The target was the Ras-associating domain of Caenorhabditis elegans 1-phosphatidylinositol 4,5-bisphosphate phosphodiesterase epsilon-1: QIFVLRITGAFADETAITVHSESGSTVKTVMQQALLNAGKNADQVEEYVLIEESLPAPSGEDPIEQRVLPLNEPIMDAVACWNGSMRRFVLRKKGS

The starting design, a 67-residue minibinder, was the first reference: QRPLTPRERLALEYARDFVDLFRENKPVFKASGLYERILRNTREAFEEFRRRLPAEYERLMRELREQ

Two binder helices lay across the site. At one end the target offered a hydrophobic patch formed by Phe3, Leu5, Met76, Val79 and Trp82. At the other were its Met86, the strand carrying Arg87 and Arg88, and a loop from Leu55 to Ile64. All structures and binding changes here were computed, not measured.

## Variant 1: positions 7 and 18

The replacements were Arg7 to Glu and Phe18 to Tyr. Arg7 had hydrogen-bonded to the target backbone at Ala57 and Asp62, and Phe18 had rested on target Trp82. The variant was predicted to bind more weakly and was dropped. It could not be placed reliably, but glutamate cannot donate hydrogen bonds as arginine does, which may have loosened the hold on the loop.

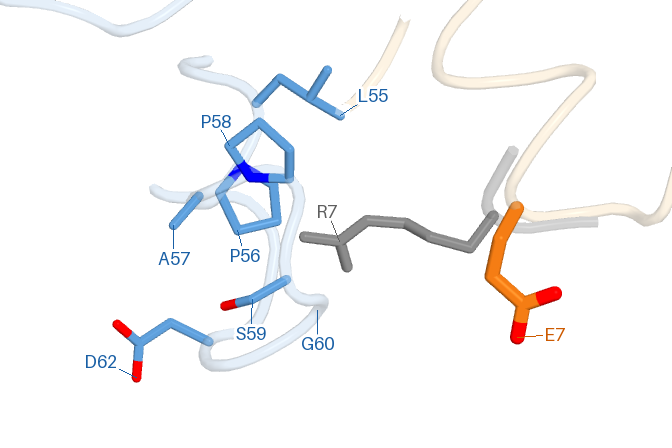
Arg7 to Glu beside target Ala57, Ser59 and Asp62, with the old side chain gray, the new one orange and target residues blue. Dashes in these pictures mark polar contacts in a single prediction; the text counts only contacts that most of the models share.

## Variant 2: positions 14 and 18

Tyr14 to Phe came with Phe18 to Gln. Tyr14 had sat among target Leu55, Met86, Arg87 and Arg88 and hydrogen-bonded to Glu53; Phe18 had touched target Trp82. The modelled interaction got stronger, and this became the reference. Phe14 kept the packing without the hydrogen bond, while Gln18 touched target Trp82 and Met86 and bonded to the Arg87 backbone. That bond may have outweighed the losses, which included binder Asp17's salt bridge to target Arg88, though neither replacement was tested alone.

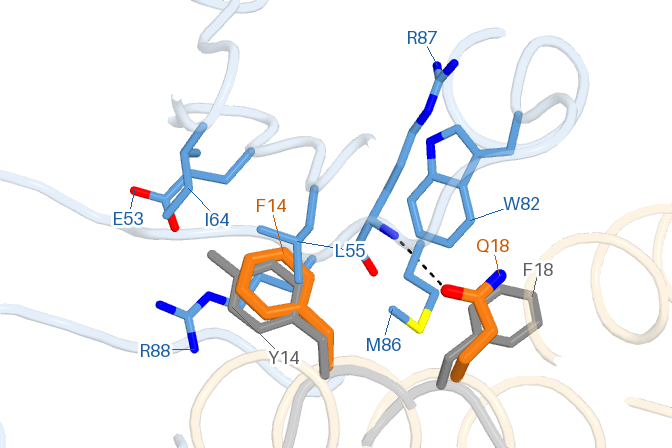
Tyr14 to Phe and Phe18 to Gln among target Glu53, Trp82, Met86 and Arg87.

## Variant 3: positions 25 and 45

Asn25 to Tyr was paired with Ala45 to Gln. Asn25 had lain against target Phe3 and hydrogen-bonded to the Val4 backbone; Ala45 had touched target Ser85. Predicted binding was much weaker, so the reference stood. Tyr25 turned toward target Leu5, Val79 and Trp82, and Gln45 bonded to the backbone of target Pro56. The new contacts apparently could not repay the lost bond to the strand, or the cost of fitting larger side chains.

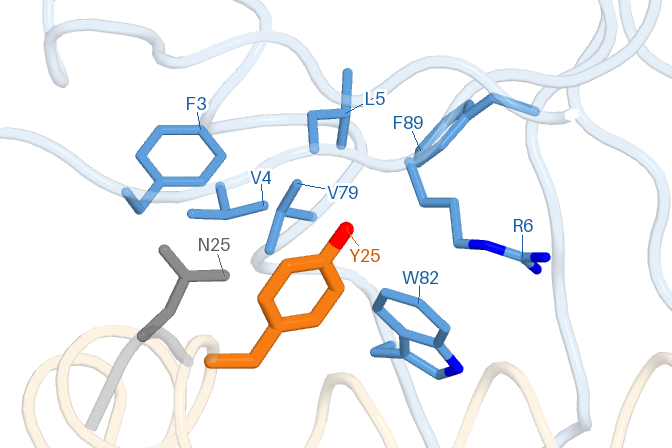
Asn25 to Tyr with target Phe3, Val4, Leu5, Val79 and Trp82.

## Variant 4: positions 14 and 49

Here the replacements were Phe14 to Met, between target Glu53, Leu55 and Arg88, and Phe49 to Trp, against target Pro58 and Met86. The modelled interaction got weaker, and neither was kept. Met14 lost contact with target Glu53, and both Trp49 and binder Phe46 lost target Met86. A flexible chain probably filled position 14 less well than a flat ring, and the bulky indole may have disturbed its neighbours.

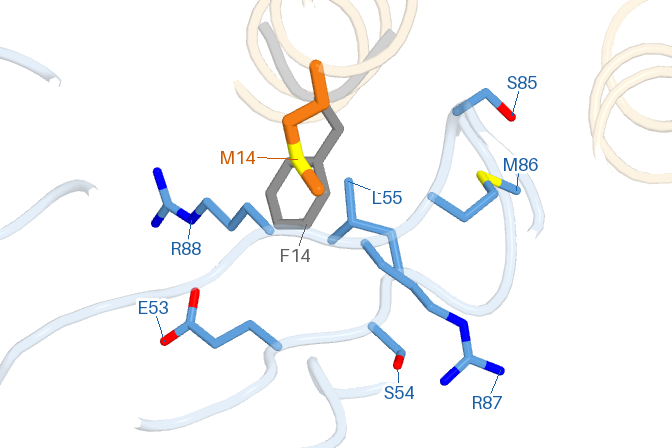
Phe14 to Met with target Glu53, Leu55, Met86 and Arg88.

## Variant 5: positions 17 and 25

Asp17 to Asn accompanied Asn25 to Tyr. Asp17 had only grazed target Arg6 and Arg88, whereas Asn25 had bonded to target Val4. This variant was predicted to bind far more weakly and was set aside. No dependable structure emerged, but the tyrosine shared with variant 3 was the likelier cause.

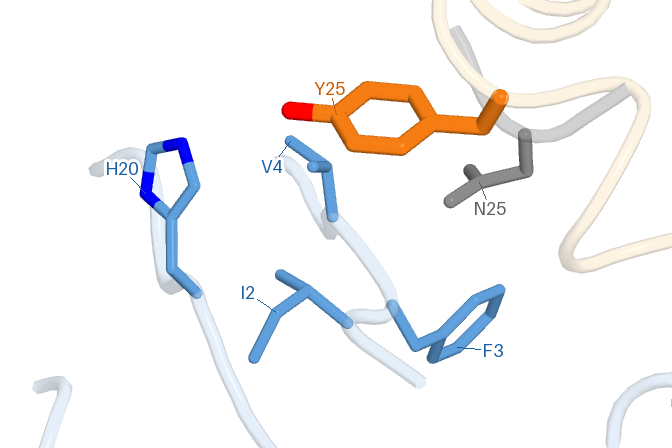
Asn25 to Tyr near target Phe3 and Val4, with the variant laid onto the earlier design's pose.

## Variant 6: positions 13 and 20

Glu13 to Met and Asp20 to Pro replaced acids that had formed salt bridges with target Arg88 and Arg6, respectively. The modelled interaction became much weaker, leaving the reference in place. Met13 lay against target Arg88, which now paired with binder Asp17, and Pro20 hardly reached target Arg6. Besides removing a charge, proline probably strained the first helix, since it lacks a backbone amide hydrogen.

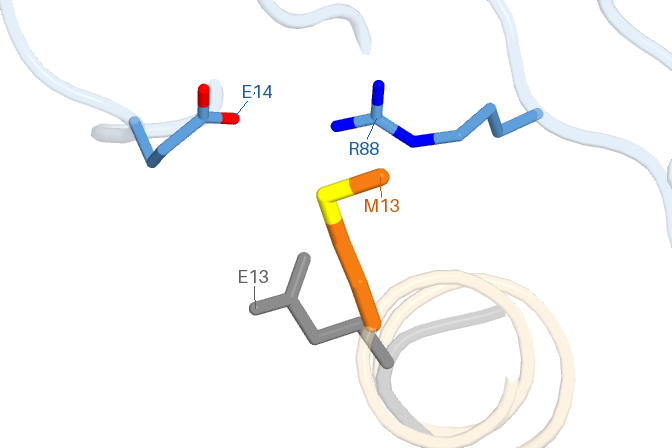
Glu13 to Met near target Glu14 and Arg88.

## Variant 7: positions 29 and 48

This variant combined Phe29 to Arg with Glu48 to Leu. Phe29 had covered target Phe3, Met76 and Val79, and Glu48 had touched target Pro58. Predicted binding weakened sharply, and the pair was discarded. Arginine might have suited the hydrophobic patch poorly, but without a trustworthy model of the complex, either replacement could have been responsible.

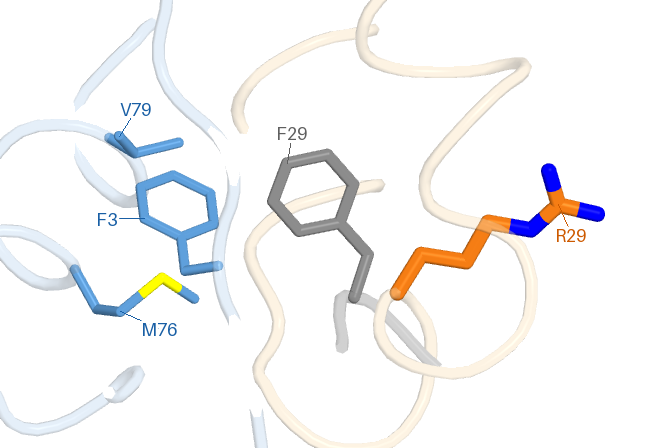
Phe29 to Arg near target Phe3, Met76 and Val79, with the variant laid onto the earlier design's pose.

## Variant 8: positions 14 and 25

Phe14 to Trp enlarged the ring beside target Leu55 and Met86, and Asn25 to Val replaced the amide at target Val4. The variant was predicted to bind much more weakly and was not kept. Its placement was uncertain. Valine's side chain cannot hydrogen-bond to the strand, and tryptophan may have been too large for its space.

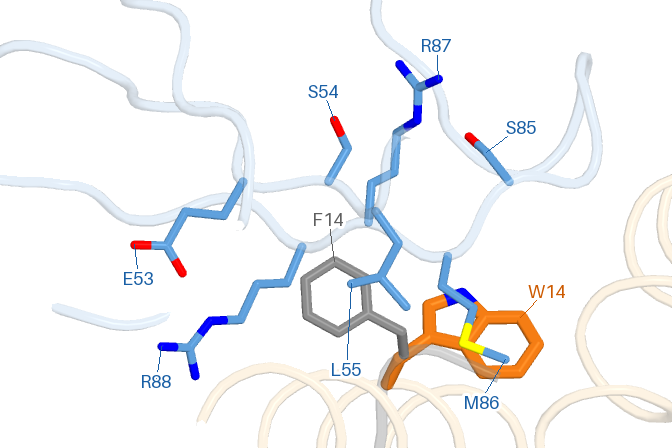
Phe14 to Trp with target Glu53, Leu55, Met86 and Arg88.

## Variant 9: positions 13 and 16

Glu13 to Asp and Arg16 to Lys both preserved charge. Glu13 had paired with target Arg88, while Arg16 had no consistent partner on the target. The modelled interaction got weaker, and the reference stayed. Neither new residue made a lasting target contact, and binder Phe49 lost target Pro58. Aspartate, one methylene shorter, probably could not reach the arginine.

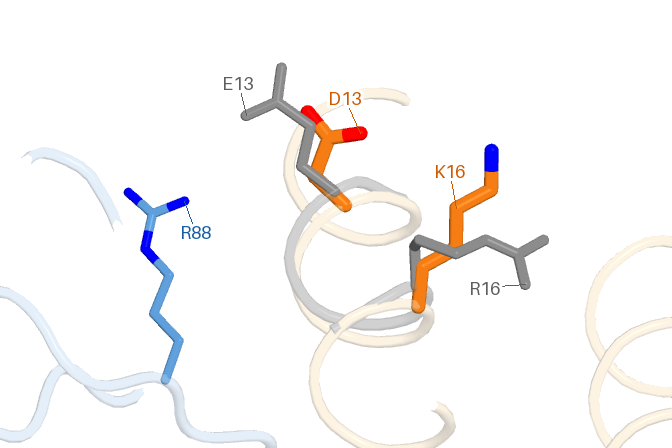
Glu13 to Asp and Arg16 to Lys with target Arg88.

## Variant 10: positions 10 and 34

The replacements were Leu10 to Ala and Leu34 to Gln, at positions touching target Ile64 and Ala80, respectively. Binding was predicted to be weaker, so both were dropped. Ala10 only brushed target Leu55, and Gln34 scarcely met target Met76 and Ala80. The likely cost was giving up hydrophobic contact with little in return.

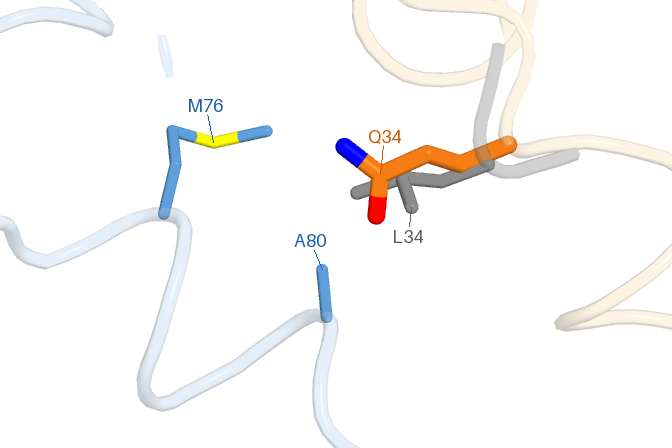
Leu34 to Gln beside target Met76 and Ala80.

## Variant 11: positions 21 and 24

Leu21 to Phe came with Glu24 to Ala. Leu21 had contacted target Phe3 and Trp82, and Glu24 target Val4. Predicted binding was essentially unchanged, and the reference was retained. Phe21 additionally reached target Leu5 and Val79, and Ala24 kept its contact. Any gain may have been offset as binder Glu13 lost target Arg88 and binder Gln18 lost target Trp82.

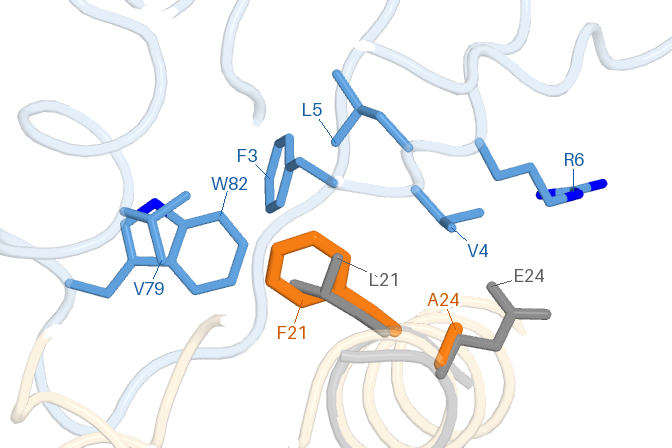
Leu21 to Phe and Glu24 to Ala with target Phe3, Val4, Leu5, Val79 and Trp82.

## Variant 12: positions 17 and 49

Asp17 to Ile was combined with Phe49 to Leu. Asp17 had skirted target Arg6 and Arg88; Phe49 had rested on target Pro58 and Met86. The variant was predicted to bind more tightly and became the reference. Ile17 lay against target Arg88, Leu49 kept target Pro58, and binder Arg52 reached target Ser59. Arginine has a nonpolar stem, which isoleucine may have used better than a loosely placed acid, though Leu49 could also have contributed.

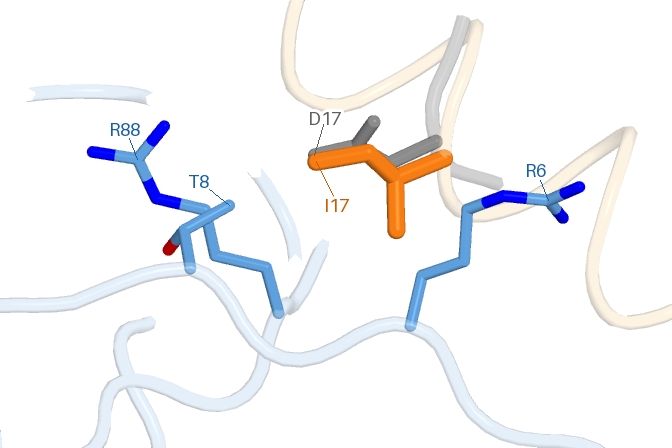
Asp17 to Ile with target Arg6, Thr8 and Arg88.

## Variant 13: positions 29 and 37

Phe29 to Lys changed a residue on the target's hydrophobic patch, and Arg37 to Glu one that had bonded to the backbone of target Ala80. The modelled interaction stayed about the same, and neither was adopted. Neither new side chain held a target contact, so the contacts did not explain this tolerance. It did suggest that losing Phe29 was not enough to account for variant 7.

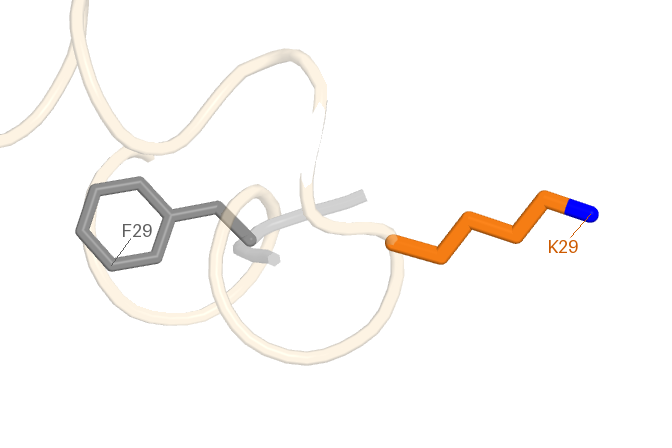
Phe29 to Lys, with the old binder laid onto the new pose and no target residue close enough to draw.

## Variant 14: positions 21 and 24

Leu21 to Lys was paired with Glu24 to Gly. In this reference Leu21 touched target Phe3, Leu5, Val79 and Trp82, while Glu24 touched target Val4 and formed a salt bridge with Arg6. Predicted binding weakened, and the reference held. Lys21 only grazed target Val79, Gly24 lost contact, and binder Gln18 lost its bond to target Arg87. A charge probably fitted the hydrophobic patch poorly, and glycine may have loosened the helix.

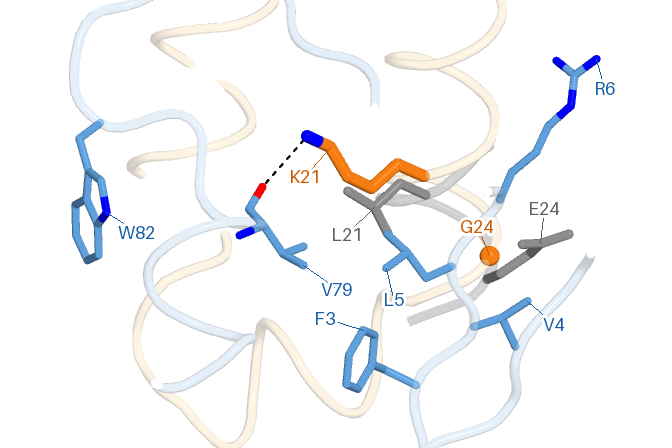
Leu21 to Lys and Glu24 to Gly with target Phe3, Arg6, Val79 and Trp82.

## Variant 15: positions 10 and 52

Leu10 to Glu and Arg52 to Ala replaced residues touching target Ile64 and Ser59, respectively. The modelled interaction got stronger, making this the reference. Glu10 formed a salt bridge with target Arg88, while Ala52 merely brushed target Pro58. Unlike alanine in variant 10, glutamate traded the hydrophobic contact for a charge pair, a plausible source of the gain, although its effect was not isolated.

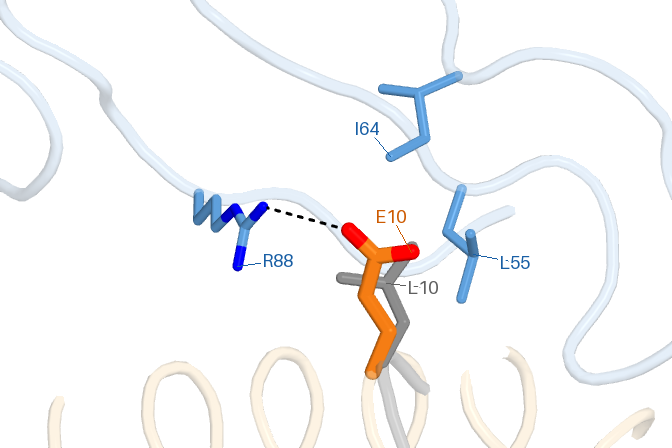
Leu10 to Glu with target Leu55, Ile64 and Arg88.

## Variant 16: positions 8 and 45

Glu8 to Asp accompanied Ala45 to Leu. Glu8 had hardly reached target Pro58; Ala45 had sat against target Ser85 and Met86. The variant was predicted to bind far more weakly and was rejected. Leu45 added contacts with target Pro58 and Gly84, but binder Arg7 and Leu21 lost target Ser59 and Val79, respectively. As with glutamine in variant 3, extra bulk here may have shifted the binder's seating.

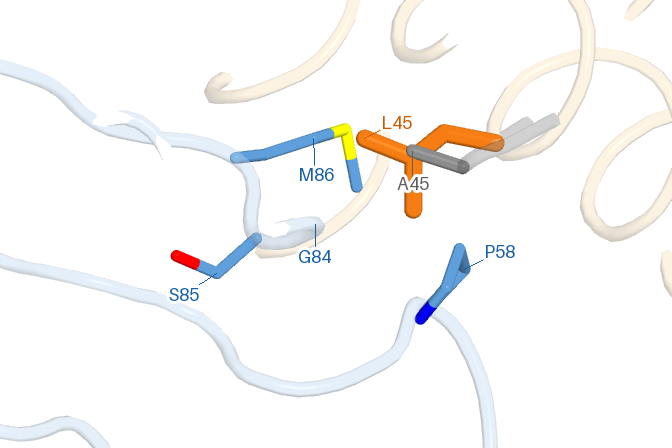
Ala45 to Leu near target Pro58, Gly84, Ser85 and Met86, with the old binder laid onto the new pose.

## The resulting design

Variant 15 was best overall and was predicted to bind much more tightly than the start. It carried Leu10 to Glu, Tyr14 to Phe, Asp17 to Ile, Phe18 to Gln, Phe49 to Leu and Arg52 to Ala: QRPLTPREREALEFARIQVDLFRENKPVFKASGLYERILRNTREAFEELRRALPAEYERLMRELREQ

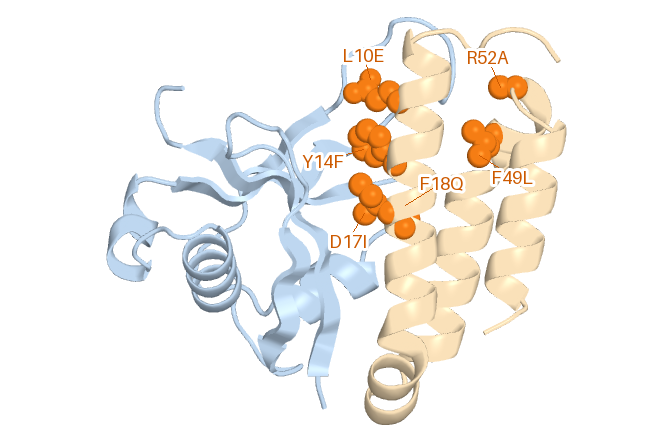
The final complex, with the target pale blue, the binder pale orange and side chains that differ from the start as orange spheres.

Because replacements came in pairs, the preferences at single positions remained inferences. The predictions favored a first helix with polar side chains bonding to the target backbone: Arg7 to the loop, Gln18 to target Arg87 and Asn25 to target Val4. Between these, they favored phenylalanine at binder position 14, against target Leu55 and Met86, and leucine or phenylalanine at 21, on the hydrophobic patch. Target Arg88 was best served by glutamate at binder position 10 and isoleucine at 17. On the second helix, the predictions favored a small residue at 45 and leucines at 34 and 49, while Phe29 and Arg37 appeared replaceable in one combination. They disfavored replacing Asn25, adding bulk at 45, shortening Glu13, placing lysine at 21, and putting proline or glycine into the middle of the first helix.